Engineer: The target is a DUF86 domain-containing protein: MRRIEPEEAMVDAPGHCRRVAEMISRHAMDADSFLADYEYQYMLTMAVRQVIEQSSHFPTEFRAAHPEVPWSKLKRLRNDSAHDYVMLDNEWVWEVASGDVPAIARILEAELTARGVDIEAELRDSGFIQ

The starting minibinder is: SLSPETLEEMRELFKELEKAMASLNAQMQALFAARRAADEEDDDDDEEAAAKGKKSDDDKDAEENDERLRRLSEAFLVIIPIYMSLKSILRANQ

Modelled complex:
């Protein structure tokens, strides 16, 4: 896998975060339906893997500035993902997908906007939106 | 071109694949839950064991659980494409 630079990870992560949120919304997932349906578990895990991979490359200072995000849980999930397991810990996946990913998206988009990044243009260029 | 008898056999196979996937997933989730419980119980011991650089019985159990997760995951990966193909065929013949 090509090395991911910290700024590149921050720019790429919002698209993956939106994909997670879109998947939950499109299927009207809630905790009960997710934990009962292994197809939802497989799908959402695939989307979450991308967010946790990007987040592992975020600058140390950025992570330190946001202790409200459970970086240690994200690191554990990322380590599990690197083992190529087809499924991850579903209770953690749901918590991350439904709560932590939206929080990360808010923080990233605020930071990128403050840096003058046109997030919509980046998402369009990457194919996340039309 | 699929007979009603063949479709019924495919529906039965689909149910068996669903059962197998659910069983594999349940076993993986039990191993994840056990690992979470062990991590919560051994925070101080993990730090001391890492400082000494020796494996404990807990470390051997953790390695065994990771190997079991890998094996279950490999079985799951074999089943998924078959399941998806069968699901597509059955939907097209409803």
């Amino acid at each position: 896998m090509r090395r991911i630079e910290p700024e590149e990870a921050m720019v790429d992560a919002p698209g993956h975060c939106r994909r997670v949120a879109e998947m939950i919304s499109r299927h009207a997932m809630d905790a009960d339906s997710f934990l009962a349906d292994y197809e939802y578990q497989y799908m959402l895990t695939m989307a979450v893997r991308q967010v946790i991979e990007q987040s592992s490359h975020f600058p140390t200072e950025f992570r330190a500035a946001h202790p409200e995000v459970p970086w240690s849980k994200l690191k554990r999930l990322r380590n599990d993902s690197a083992h190529d397991y087809v499924m991850l810990d579903n209770e953690w996946v749901w918590e991350v997908a439904s709560g932590d990913v939206p929080a990360i998206a808010r923080i990233l988009e605020a930071e990128l906007t403050a840096r003058g990044v046109d997030i919509e243009a980046e998402l369009r260029d990457s194919g996340f939106i039309q | 071109s699929l007979s009603p008898e063949t479709l019924e056999e495919m529906r039965e196979l689909f149910k068996e694949l669903e059962k197998a996937m659910a069983s594999l997933n349940a076993q993986m989730q039990a191993l994840f839950a056990a690992r979470r419980a062990a991590d919560e119980e051994d925070d101080d011991d993990d730090e001391e064991a890492a400082a000494k650089g020796k494996k404990s019985d807990d470390d051997k159990d953790a390695e065994e659980n990771d190997e079991r997760l890998r094996r279950l995951s490999e079985a799951f990966l074999v089943i998924i494409p078959i399941y998806m193909s069968l699901k597509s065929i059955l939907r097209a013949n409803q």

All structures and changes in binding here are computed predictions, unconfirmed by measurement.

What does Q29→H, in the binder's first helix, do?

Analyst: Predicted affinity falls. Q29 hydrogen-bonds to the target backbone at L88 and N90, and a rigid histidine ring may not reproduce that amide's geometry. The variant has no reliable pose to check this against.

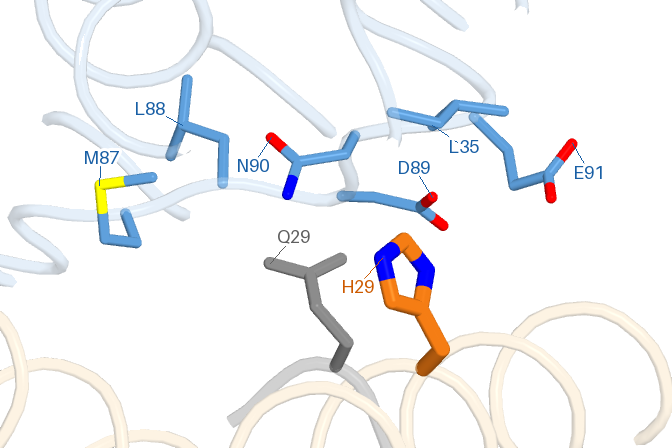
Q29→H near target L88 and N90, with the old side chain gray, the new one orange and target residues blue. Here and below, any dashes link polar atoms that lie close in one sampled model; only those that persist from model to model count as bonds in the text.

Engineer: What about D66→R + R70→K + S73→T in helix 3?

Analyst: The modelled interaction gets much weaker, with no trustworthy placement. Originally, binder D66 makes a backbone hydrogen bond with target Y85, S73 bonds to the backbone of target V86, and R70 only grazes this loop. Charge reversal or threonine's extra methyl could upset the fit.

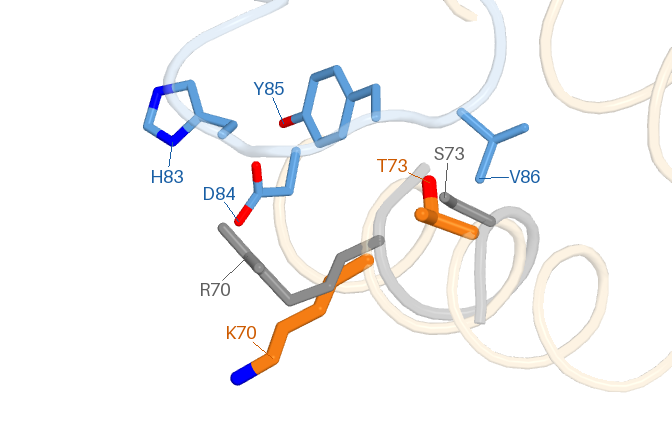
S73→T and R70→K beside target H83 through V86.

Engineer: And R36→H + R70→Y?

Analyst: It is far inferior by the score. R36, in helix 1, forms a salt bridge with target D89 and rests against W92. Shorter, mostly neutral histidine probably cannot do both, though the pose is uncertain and the tyrosine may contribute.

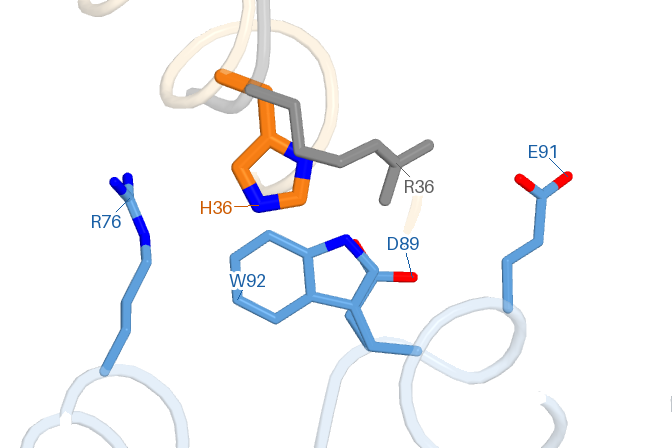
R36→H near target D89, E91 and W92.

Engineer: How does M21→Q + F32→M + R35→L fare in helix 1?

Analyst: Predicted affinity falls sharply. Binder M21 normally meets target Y38, F32 nestles against the Y85 to D89 loop, and R35 pairs with target D80. No dependable pose emerges, but losing an aromatic ring and a charge together is plausibly costly.

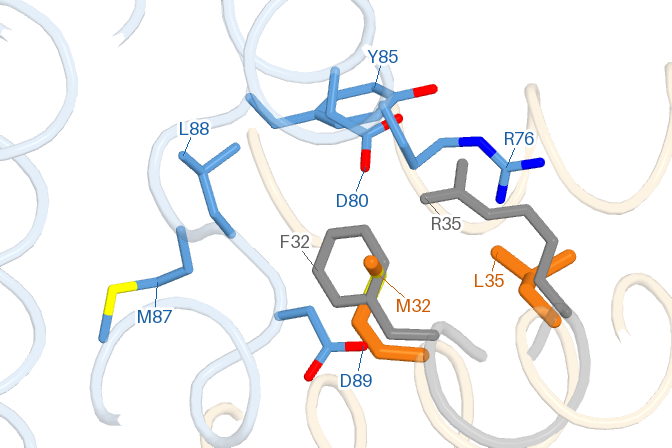
F32→M and R35→L overlaid on the earlier pose, near target D80, M87 and L88.

Engineer: What happens with R35→N + F76→K?

Analyst: The modelled interaction weakens greatly, and the new contacts cannot be assigned. Asparagine cannot form the salt bridge to target D80, while lysine brings charge where binder F76, in helix 3, covers the target's nonpolar V86 and M87. Either could hurt.

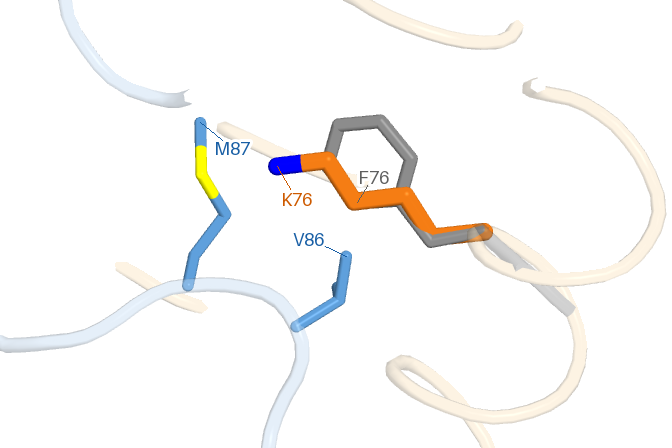
F76→K overlaid on the earlier pose, beside target V86 and M87.

Engineer: And M21→I alone?

Analyst: Predicted affinity rises, so this replaces the starting design as the running best. Both side chains lie against target Y38. The contacts don't explain the gain, though stiffer, branched isoleucine may fit the ring better.

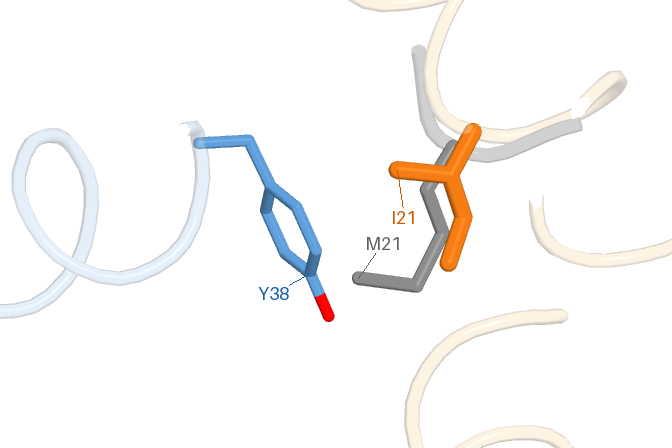
M21→I beside target Y38.

Engineer: What does adding F32→Y + L77→E + M84→F do?

Analyst: The modelled interaction gets stronger, and all three carry forward. Binder Y32 gives up target Y85 but keeps M87, L88 and D89, adding a hydrogen bond to M87's backbone. In helix 3, F84 reaches target Y42 where methionine had no stable partner, and E77 still touches target V86. The new bond and aromatic contact are both plausible causes, but neither is isolated.

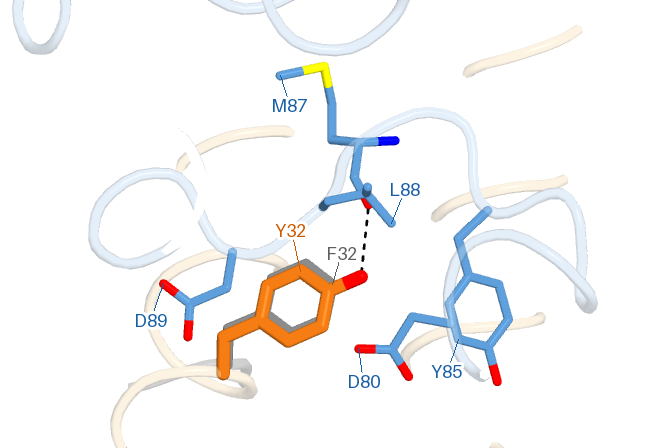
F32→Y among target Y85, M87, L88 and D89.

Engineer: How about D66→S + E77→V + F84→I?

Analyst: That is inferior to the running best by the score. Binder S66 lacks the backbone bond with target Y85, V77 hardly reaches target V86, and I84 loses target Y42. The smaller side chains seem to loosen helix 3's hold.

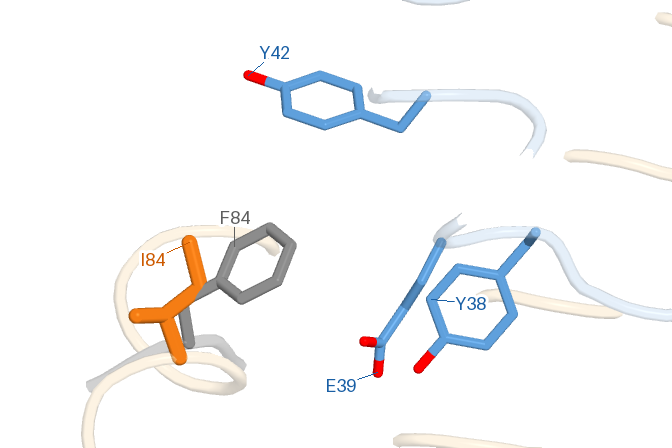
F84→I near target Y38, E39 and Y42.

Engineer: And I21→M + S73→I?

Analyst: Predicted affinity falls. Methionine still touches target Y38 but reverses an earlier gain. Binder I73 stays against target Y85 yet has no hydroxyl for the V86 backbone. Binder D66 and L69 also lose Y85, and N25 loses its bond to target Q41.

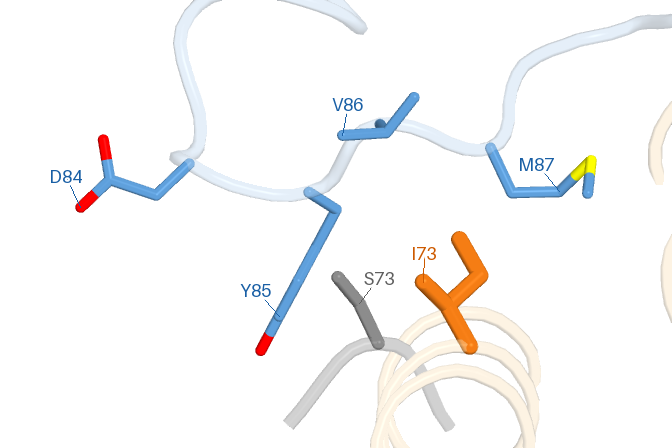
S73→I beside target Y85 and V86.

Engineer: What comes of N25→G + Y32→R + R35→I?

Analyst: The modelled interaction gets far weaker, leaving no credible pose. These substitutions replace the helix 1 partners of target Q41, the M87 backbone and D80. Glycine may also destabilize the helix.

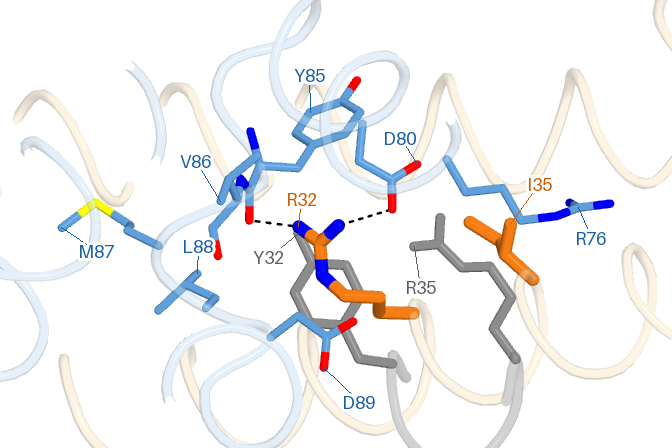
Y32→R and R35→I near target R76, D80 and M87.

Engineer: How does the round with E18→D + E77→G go?

Analyst: It is superior by the score and becomes the running best. In helix 1, D18 hydrogen-bonds to target Y38, where the longer glutamate had no lasting contact. Binder Y83 also gains a bond and packing with Y38, while F76 leaves it. This may outweigh the reduced contact of binder G77 and I80 with target V86, although the two substitutions cannot be separated.

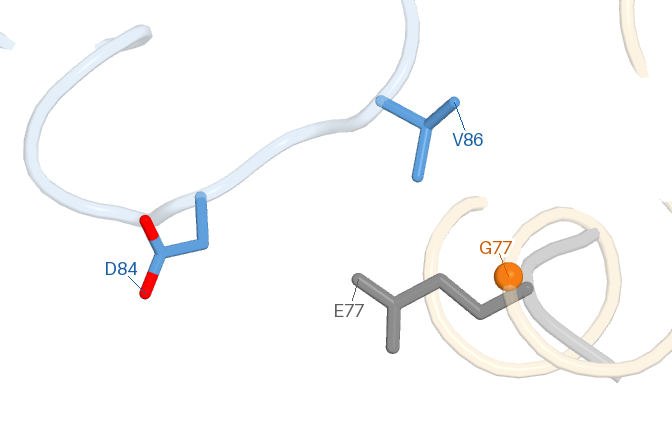
E77→G near target D84 and V86.

Engineer: What about R36→Q + D46→E?

Analyst: Predicted affinity drops steeply. Binder Q36 keeps target W92 but loses E91 and the D89 salt bridge. Position 46, in helix 2, has no regular target contact either way, so arginine's loss is the likelier cause.

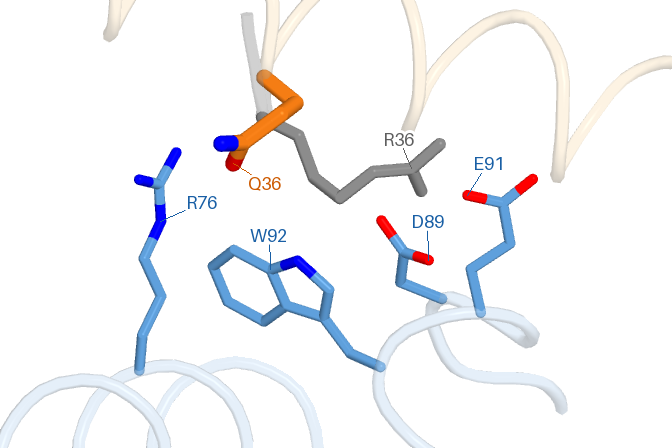
R36→Q near target D89, E91 and W92.

Engineer: And R36→Q + D39→W + E47→D?

Analyst: The modelled interaction gets weaker. The bridge to target D89 goes again, as does the one from binder D39, in helix 1, to target R76. Tryptophan only brushes target R76 and W92, and binder position 47 stays unengaged. The contacts don't explain why this costs less than the previous round.

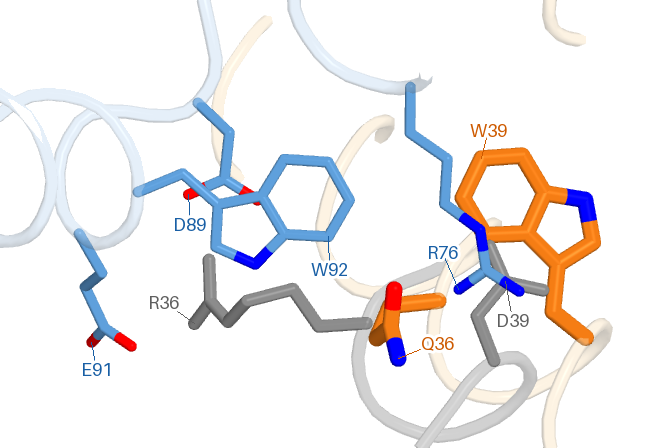
R36→Q and D39→W near target R76, D89 and W92.

Engineer: What does L69→M + S73→V + Y83→F do in helix 3?

Analyst: By the score, it is far inferior. Packing against target Y85, Y38 and E39 survives, but removing two hydroxyls costs the hydrogen bonds to Y38, E39 and the V86 backbone. Nonpolar contact alone appears insufficient here.

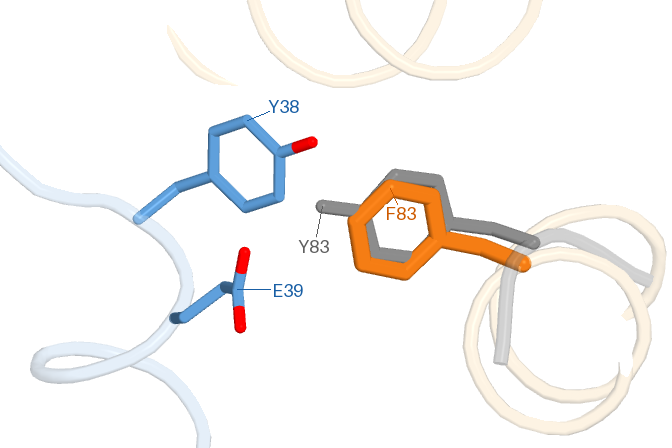
Y83→F beside target Y38 and E39.

Engineer: And Y83→G by itself?

Analyst: Predicted affinity falls. Glycine loses both packing and hydrogen bonds with target Y38 and E39, isolating this tyrosine's value. The drop is smaller than in the previous round, suggesting that the substitutions at 69 or 73 contribute there.

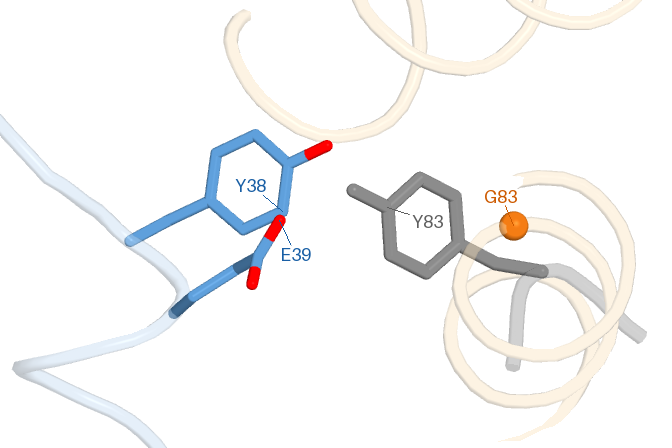
Y83→G beside target Y38 and E39.

Engineer: How about Q29→T + D39→W?

Analyst: The modelled interaction becomes much weaker. Threonine seems too short for the target backbone at L88 and N90. Tryptophan settles against target S72 and W92 but forfeits the R76 salt bridge. Farther away, binder D18 and Y83 lose their hydrogen bonds to the target.

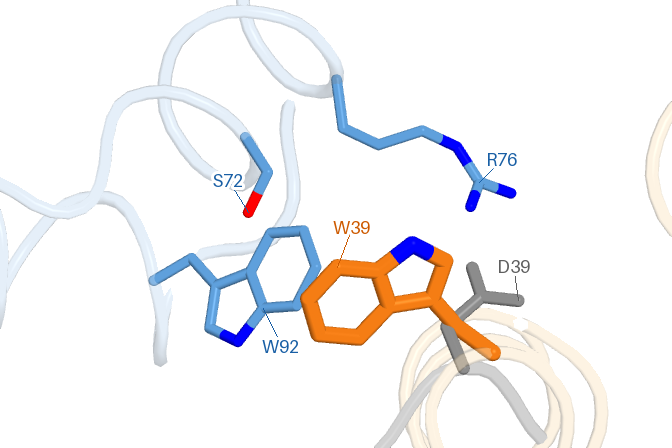
D39→W among target S72, R76 and W92.

Engineer: What does F14→K in helix 1 do?

Analyst: Predicted affinity is essentially unchanged, and the running best keeps F14. Neither side chain consistently touches the target, which probably explains the tolerance.

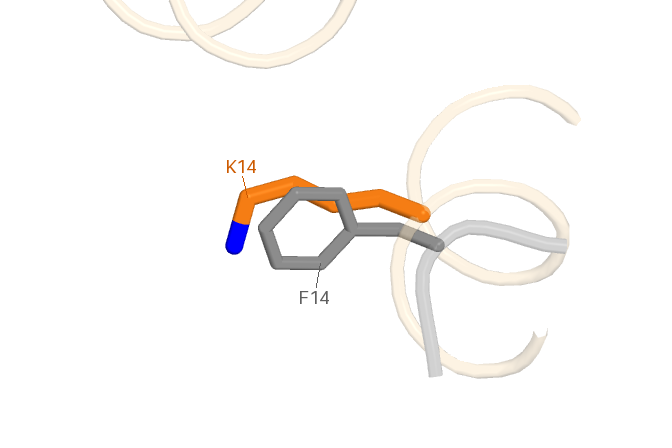
F14→K, with no target residue close enough to draw.

Engineer: And S73→N + G77→E?

Analyst: The pair is inferior by the score. Binder N73 retains target Y85 and the V86 backbone bond, while E77, like glycine, only skims V86. The contacts offer no clear reason.

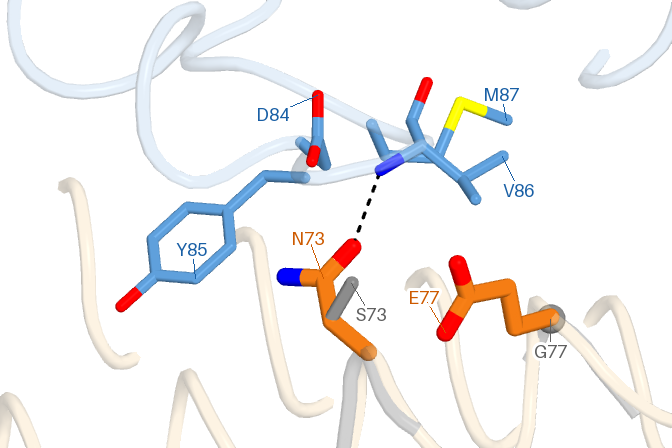
S73→N and G77→E near target Y85 and V86.

Engineer: Which design is best overall?

Analyst: The one carrying E18→D + M21→I + F32→Y + L77→G + M84→F. Its interface is confidently modelled, and its predicted affinity is far above the start's.

Its sequence is: SLSPETLEEMRELFKELDKAIASLNAQMQALYAARRAADEEDDDDDEEAAAKGKKSDDDKDAEENDERLRRLSEAFGVIIPIYFSLKSILRANQ

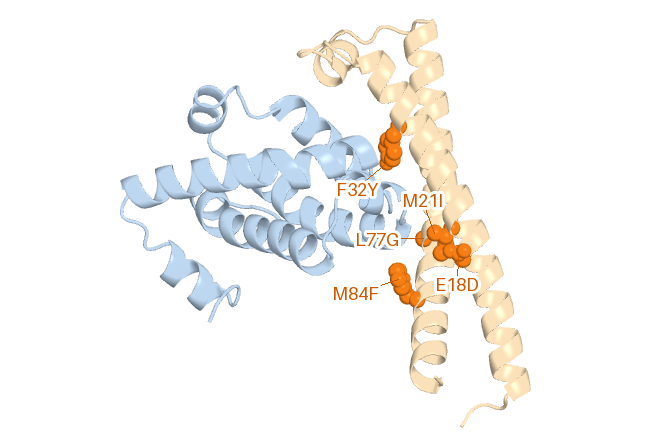
The final complex, with the target pale blue, the binder pale orange and side chains differing from the start as orange spheres.

Engineer: What does this target want from a binder?

Analyst: The predictions favor packing combined with well-placed hydrogen bonds. Along the target's Y85 to N90 stretch, binder M28, L69 and F76 provide nonpolar cover, while glutamine at 29, tyrosine at 32 and serine at 73 bond to the backbone. Glycine suffices at binder position 77.

At target Y38, E39, Q41 and Y42, the favored design offers a short acid at 18, isoleucine at 21, an amide at 25, tyrosine at 83 and an aromatic ring at 84. Complementary charges complete the interface, with binder R35, R36, D39 and K87 pairing with target D80, D89, R76 and E39, respectively.

The predictions disfavor neutralizing positions 35, 36 or 39, putting positive charge at 32 or 76, and replacing Q29, S73 or Y83. Of those warnings, only Q29 and Y83 rest on single substitutions, and the others are inferred from combinations.